# Minibinder design against a Pseudorhodoferax thioesterase domain-containing protein

The starting design was an 81-residue helical minibinder, rich in charged residues, with no reliably defined position on its target, a thioesterase domain-containing protein from Pseudorhodoferax. All structures and binding effects described here were computed, and none were measured.

Target sequence: MSALATAVCDVPQGATSRSQAIALLDAALIQAALARNPAAQSVDVIDLHLGFVQPGGTGLQAEGQVTGGGRSVCFCEAELRDAAGQLVARAMATLRYRPSTSPGA

Starting binder: MERKKDREEEEEEDDDEDIKEAIKQLRKMAREAVRKARRTLRGSGGGEGRRKRERELEMLAMMVRPYEHQIKVLERLLQEQ

Modelled complex:
Amino acid sequence: MSALATAVCDVPQGATSRSQAIALLDAALIQAALARNPAAQSVDVIDLHLGFVQPGGTGLQAEGQVTGGGRSVCFCEAELRDAAGQLVARAMATLRYRPSTSPGA
Amino acid sequence: MERKKDREEEEEEDDDEDIKEAIKQLRKMAREAVRKARRTLRGSGGGEGRRKRERELEMLAMMVRPYEHQIKVLERLLQEQ
Repeated sequence: MSALATAVCDVPQGATSRSQAIALLDAALIQAALARNPAAQSVDVIDLHLGFVQPGGTGLQAEGQVTGGGRSVCFCEAELRDAAGQLVARAMATLRYRPSTSPGA
Repeated sequence: MERKKDREEEEEEDDDEDIKEAIKQLRKMAREAVRKARRTLRGSGGGEGRRKRERELEMLAMMVRPYEHQIKVLERLLQEQ
């Protein structure tokens, strides 16, 4: 008999779902990493940490920025805010730049 | 003068070295985050603001723990490769 049984909570319908917030943060992280290295063909997220601060309102936007890295990896942070400027969630990621192996190039 | 192997093989060894440097950067960033968090906690040292302390601890966790995780991920990547 386990005290770890889940409690059922209703999550209010909102402008923010967890999946939507993650997608916005992920895109912002990737965009920041690619902007840092325009020669990179693509980038993979190899580690992602998310912190959810509070439910957000409408108008969610994520902003990403590079905090460090090298030629093969990049560290990025992103913040998700609603139209009122409330911090809804944050992400920190390590991304790995992927070189292209196009045969014709 | 010595031309080593193909560029692709050198790129793999360069990737490992780059990851090691990135780990060093993460350690420095984590140290800076700890210093910043300690500055914040020092500023609250005069009172028994429980809610203030709770917020400071949450900020510390949000700033510091991901660096430690990122380091572990990169260390694993080096070992598994």

Each round edited the baseline, meaning the best design up to that point, and was compared with it.

Round 1. The M62F variant was predicted to leave the binder about as able to bind the target as before. The edit replaced a flexible methionine in the binder's second helix with a rigid aromatic ring. Neither version settled into a definite pose, so no contacts could be compared, and Met62 stayed.

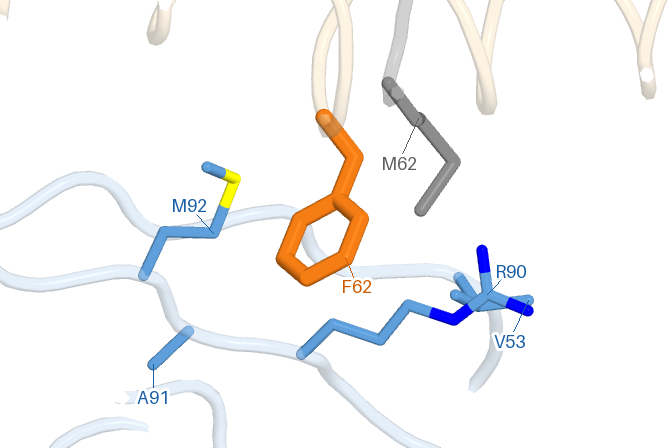
M62F near target Val53, Arg90, Ala91 and Met92, with the old side chain in gray, the new one in orange and target residues in blue. Dashes in these pictures mark polar contacts in a single prediction; a bond that most other predictions lack is treated as absent in the text.

Round 2. With A30R adopted, the target was expected to be held about equally tightly. A long, positive side chain took the place of a small one in the first helix, but the binder's placement remained uncertain. The edit was dropped.

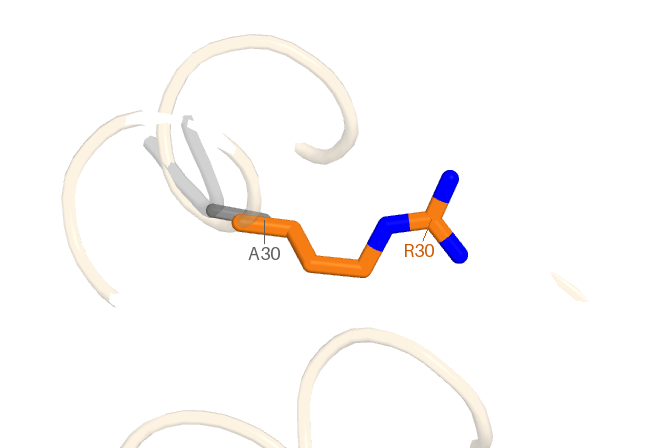
A30R, with no target residue near enough to be drawn.

Round 3. The model indicated that Q25Y and Q81D together weakened the interface. One put an aromatic ring in the first helix, and the other added an acid at the binder's C-terminus. With no dependable pose before or after, the loss could not be traced to a contact or to either edit. Both were discarded.

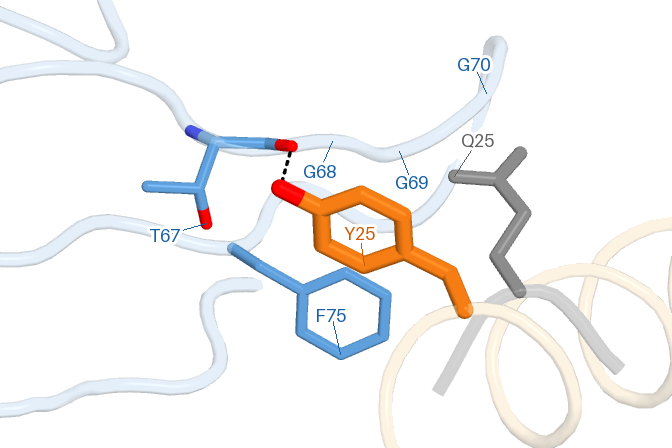
Q25Y beside target Thr67, Gly68, Gly69, Gly70 and Phe75.

Round 4. The sequence containing Q25N bound the target more loosely in the prediction. Asparagine keeps glutamine's amide but has a shorter reach and is less suited to a helix. Either difference might have mattered, although the binder was still too poorly placed to tell. Gln25 was retained.

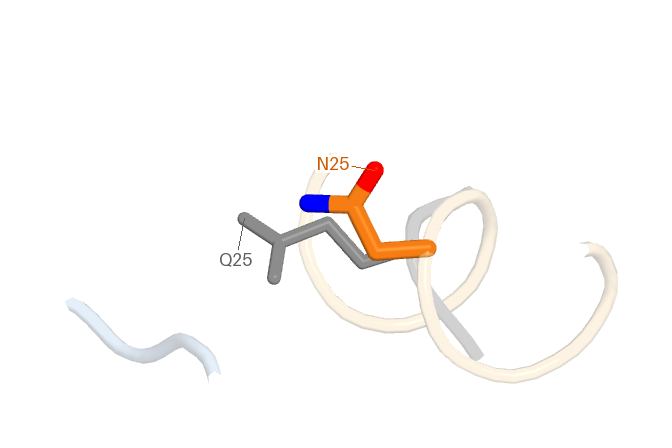
Q25N, with the old binder laid onto the new pose and no target residue close enough to show.

Round 5. With E56R and M63R, both in the second helix, the predicted association improved, and the binder took up a defined pose. Its Arg63 formed a salt bridge with target Glu79 and lay against target Arg90, despite their like charges. Binder Arg56 found no lasting partner. The salt bridge offered a plausible anchor, but the edits were not tested separately, and both made the binder more positive. The pair entered the baseline.

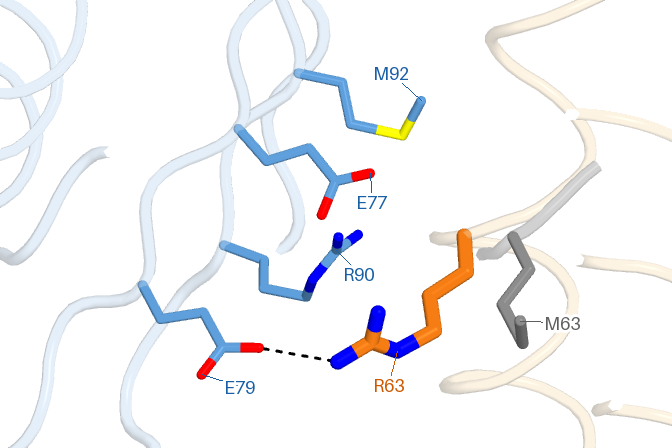
M63R among target Glu77, Glu79, Arg90 and Met92.

Round 6. The variant with L26H and R63V was predicted to be far less able to bind the target. In the baseline, Leu26 of the first helix had rested on target Phe75, while Arg63 supplied the salt bridge to Glu79. Histidine made the first position more polar, valine removed the charge from the second, and the defined pose vanished. Either change could have been responsible, and neither was kept.

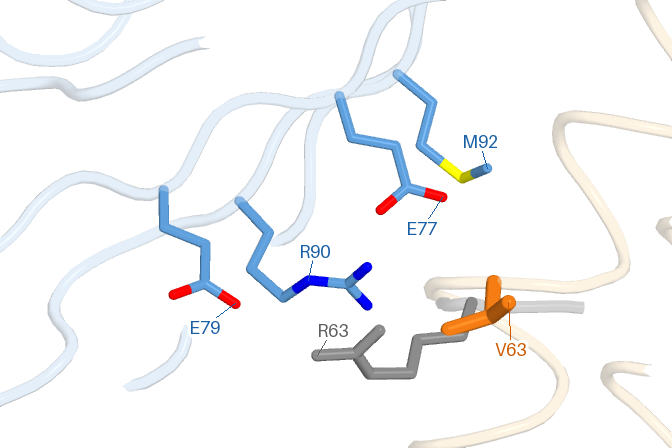
R63V with target Glu77, Glu79, Arg90 and Met92.

Round 7. Once P66V was adopted, the target was expected to be held far more tightly. Binder Val66 touched the same target residues as the proline had, His49 and Met92. Proline cannot donate a backbone hydrogen bond, so replacing it probably made the second helix more regular while preserving a compact nonpolar contact. Elsewhere, binder Asp18 came against target Ser72, and binder Arg63 was no longer close to the positive charge of target Arg90. Binder Met29 and Met62 lost their packing against target Thr67 and Gly51, respectively. P66V was carried forward.

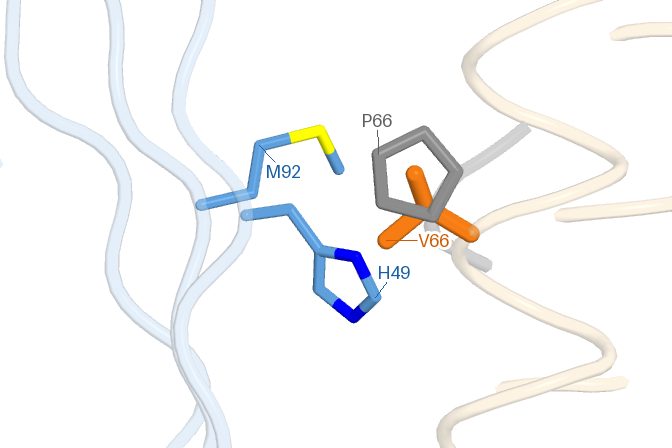
P66V next to target His49 and Met92.

Round 8. According to the model, D14Y with L74R greatly weakened the interface. Binder Asp14, in the first helix, had only grazed target Arg71, whereas Leu74, in the second, had sat against target Phe75. The variant could no longer be placed reliably. Forcing a charge into a hydrophobic contact seemed the likelier cause, though the tyrosine's share was unknown. The baseline stood.

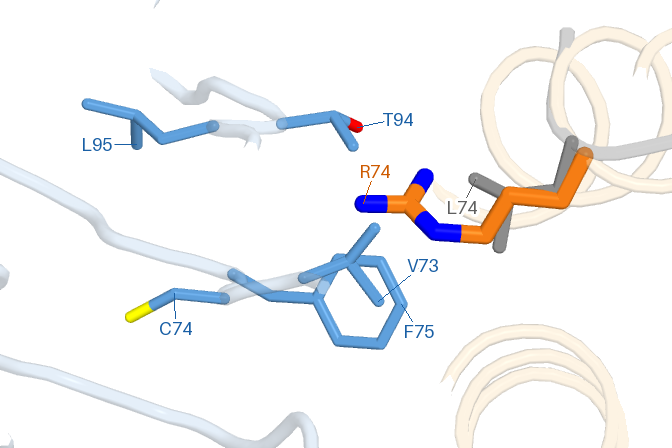
L74R, with the variant laid onto the earlier design's pose, near target Val73, Cys74, Phe75, Thr94 and Leu95.

Round 9. The sequence containing D15E was computed to bind the target more tightly. Asp15, in the binder's first helix, had hydrogen-bonded to target Ser72. Glutamate, one carbon longer, lay against that serine and reached target Arg96 to form a salt bridge, and binder Leu77 also came into contact with Arg96. These gains apparently outweighed losses at binder Asp18, which gave up its packing on target Arg71 and its hydrogen bonds to the backbone of Arg71 and Ser72. D15E joined the baseline.

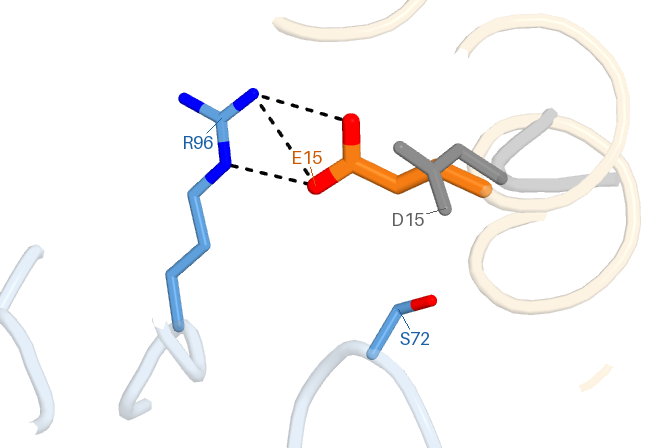
D15E with target Ser72 and Arg96.

Round 10. With A22D and M62F, the modelled association deteriorated sharply. Binder Ala22, in the first helix, had touched target Phe75, and the aspartate now pressed a charge against that ring and target Gly69. Binder Phe62 spread across target His49, Leu50, Arg90 and Met92, where the methionine had made no persistent contact. Binder Gln70 also met Phe75, while Leu77 came away from target Arg96. The cost of burying an acid may have overwhelmed any benefit from the added packing, but this round could not separate the edits. Both were dropped.

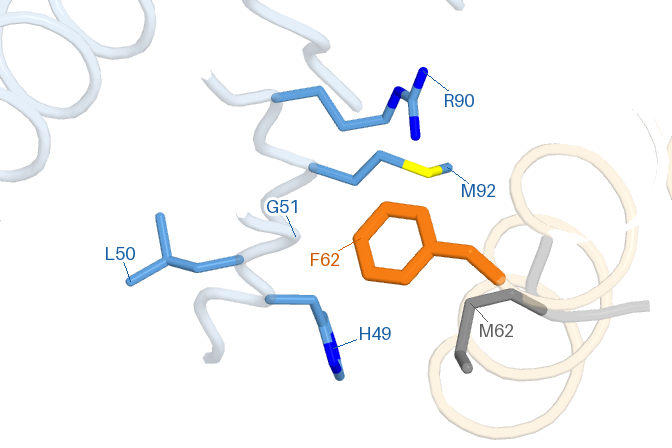
M62F beside target His49, Leu50, Gly51, Arg90 and Met92.

Round 11. The variant with M59L and Y67H was predicted to be about as able to bind the target as the baseline. In the second helix, Leu59 took over methionine's contact with target Arg90. Binder His67 only brushed target Met92, against which the larger tyrosine had packed. This suggested that full contact there was dispensable, unless the leucine compensated for it. Neither edit was kept.

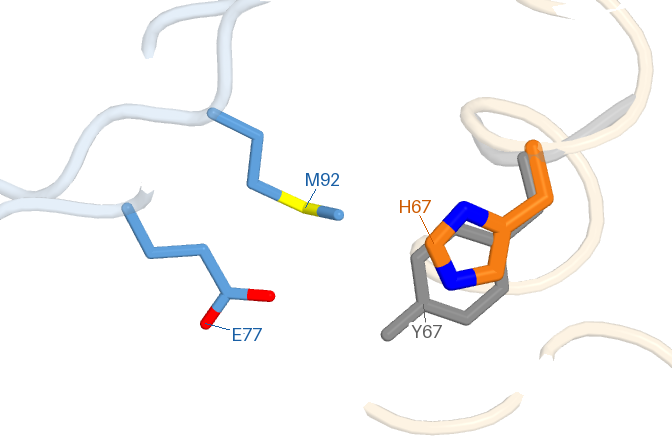
Y67H near target Glu77 and Met92.

Round 12. With L74I in place, the target was expected to be held about equally tightly. Isoleucine matches leucine in size and nonpolar character, and it preserved the contact with target Phe75. Binder Asp18 exchanged its salt bridge with target Arg71 for contact with target Gly70 and hydrogen bonds to the backbone of Arg71 and Ser72, with no evident net benefit. Leu74 remained.

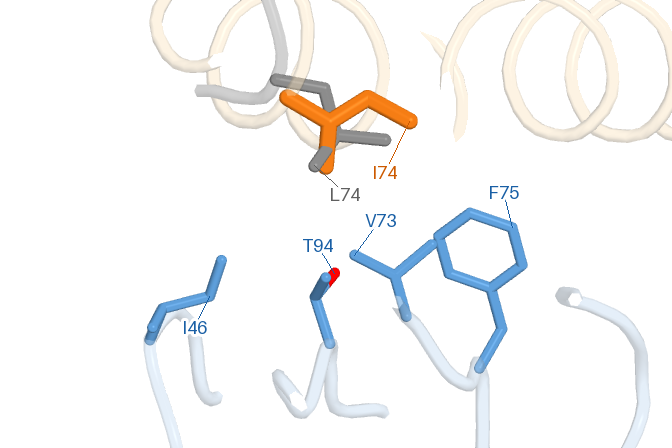
L74I among target Ile46, Val73, Phe75 and Thr94.

Round 13. In the model, L77V left the strength of the interface essentially intact. Leu77, late in the binder's second helix, had leaned on target Arg96, while the shorter valine only skimmed Arg96 and Ile46. Binder Gln81 gained a hydrogen bond to Arg96, which may have offset the lighter packing. The baseline was unchanged.

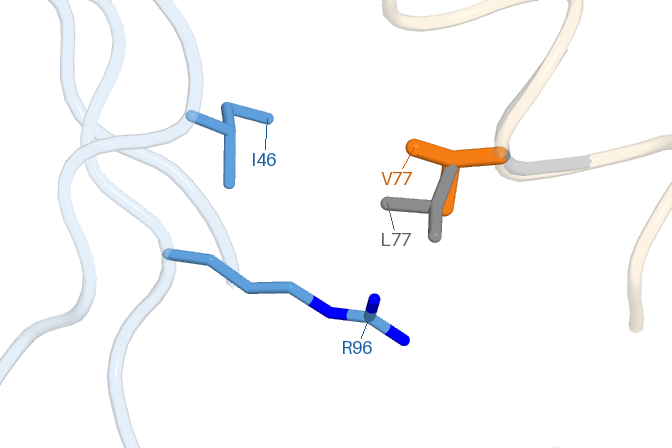
L77V with target Ile46 and Arg96.

Round 14. The sequence containing A22D alone bound the target far more loosely in the prediction. Binder Ala22 had fitted against target Phe75, and with aspartate there the binder had no well-defined pose. This edit was therefore enough to produce a large loss like that in round 10. A carboxylate against the ring would probably have to shed water without gaining a charged partner, and aspartate also favors helices less than alanine does. Ala22 stayed.

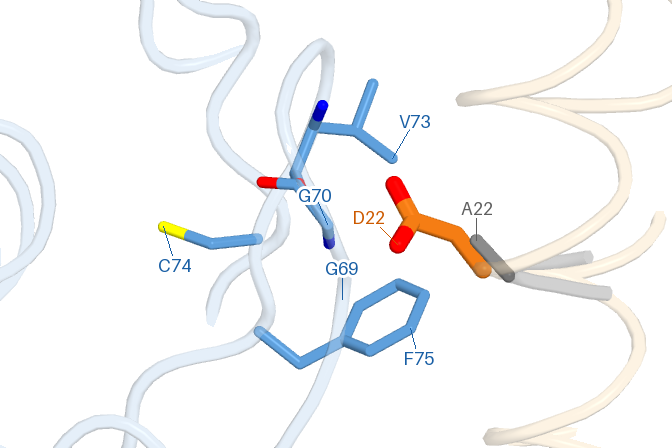
A22D, with the variant laid onto the earlier design's pose, near target Gly69, Gly70, Val73, Cys74 and Phe75.

Round 15. With L74V, the predicted association seemed to hold. Although smaller, valine still reached target Phe75. Binder Asp18 shifted again, losing its salt bridge to target Arg71 and its packing on Ser72, but settling against Gly70 and Arg71 and hydrogen-bonding to the Arg71 backbone. Together with round 12, this suggested that nonpolar character mattered more than exact shape at binder position 74. The edit was not adopted.

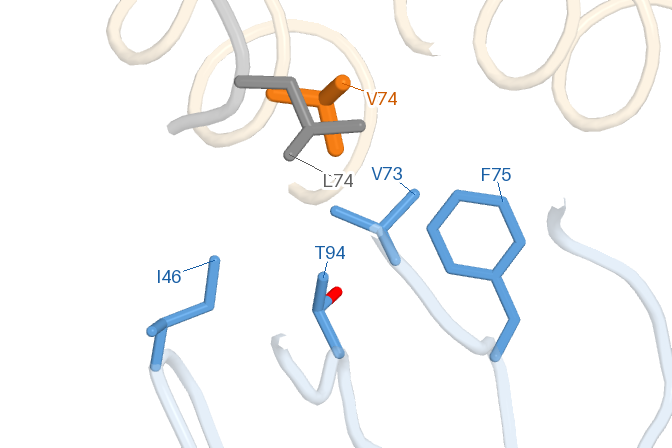
L74V among target Ile46, Val73, Phe75 and Thr94.

Round 16. The variant with M29F and V73N was predicted to be better able to bind the target. In the first helix, Met29 had made only glancing contact with target Thr67, and phenylalanine extended this light touch to target Gly68 and Phe75. In the second helix, binder Val73 had rested on target Ile46, whereas asparagine hydrogen-bonded to the neighboring Asp47. An amide suits an acidic partner, so that bond was a plausible contributor, but neither edit was tested alone. Both went into the baseline.

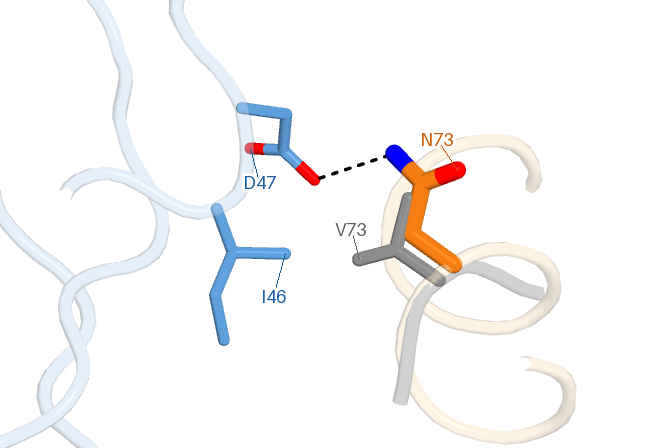
V73N next to target Ile46 and Asp47.

Round 17. With M59L adopted on its own, the target was expected to be held about as tightly as before. Binder Met59 only just reached target Arg90 in this baseline, and leucine made fuller contact. As in round 11, there was no clear gain, which suggested that either nonpolar side chain would serve. Met59 was retained.

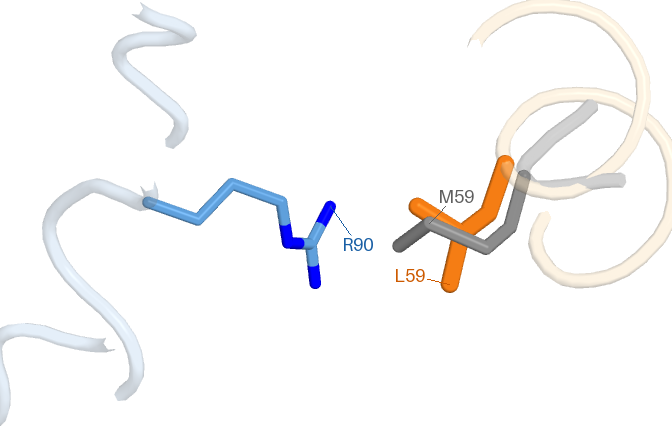
M59L beside target Arg90.

Round 18. The model indicated that E10R with S44P left the interface about as strong as it had been. The first edit reversed a charge early in the first helix, and the second put a proline in the loop between the helices. Neither binder position engaged the target consistently before or after, which probably explained the lack of effect. Both edits were left out.

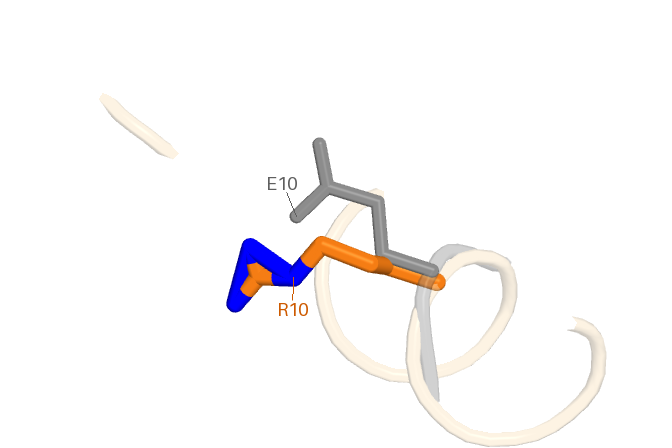
E10R, with no target residue within drawing distance.

The best design overall came from round 16 and carried D15E, M29F, E56R, M63R, P66V and V73N. It was predicted to bind far better than the starting design, with a confidently modelled interface.

Final binder: MERKKDREEEEEEDEDEDIKEAIKQLRKFAREAVRKARRTLRGSGGGEGRRKRERRLEMLAMRVRVYEHQIKNLERLLQEQ

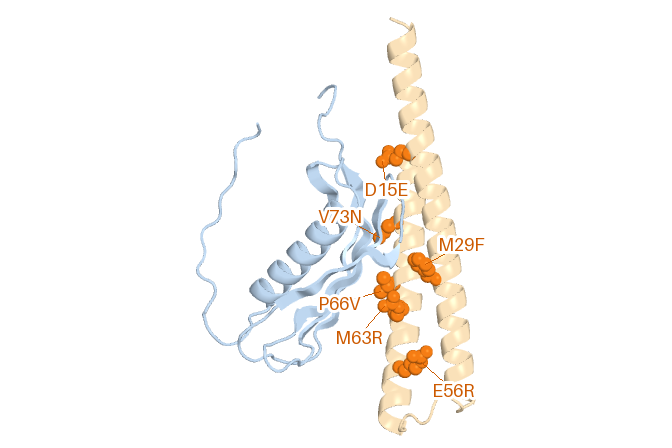
The whole final complex, with the target in pale blue, the binder in pale orange and the side chains that differ from the start as orange spheres.

The predictions favored two helices laid across the target's strands and the loop from Gly69 to Ser72, with nonpolar side chains around target Phe75. Binder Ala22, Leu26 and Leu74 covered that ring, and position 74 also accepted isoleucine or valine. Nearby, binder Val66 met target His49 and Met92 and was strongly preferred to proline. Binder Met62, Arg63 and Tyr67 added packing on Met92, and His69 on His49.

Around these contacts, the predictions favored complementary charges and hydrogen bonds. Binder position 15 did better with an acid long enough to reach target Arg96, which binder Leu77 and Gln81 also engaged. Binder Asp18 paired with target Arg71 and Ser72, although its exact contacts could vary. Binder Arg63 faced the target's acidic residues, pairing with Glu77 in the final model after first pairing with Glu79. The binder's amides supplied hydrogen bonds from Gln25 to the target's Gly69 backbone, from Gln70 to target Thr94, and from Asn73 to target Asp47. The benefits of Arg63 and Asn73 were each seen only alongside another edit.

The predictions argued most clearly against an acid at binder position 22 and a proline at position 66. Shortening binder Gln25 was also unfavorable, though this was seen before the binder had a defined pose. Paired edits gave less certain warnings against a polar residue at position 26, a charge at position 74 and removal of the charge at position 63.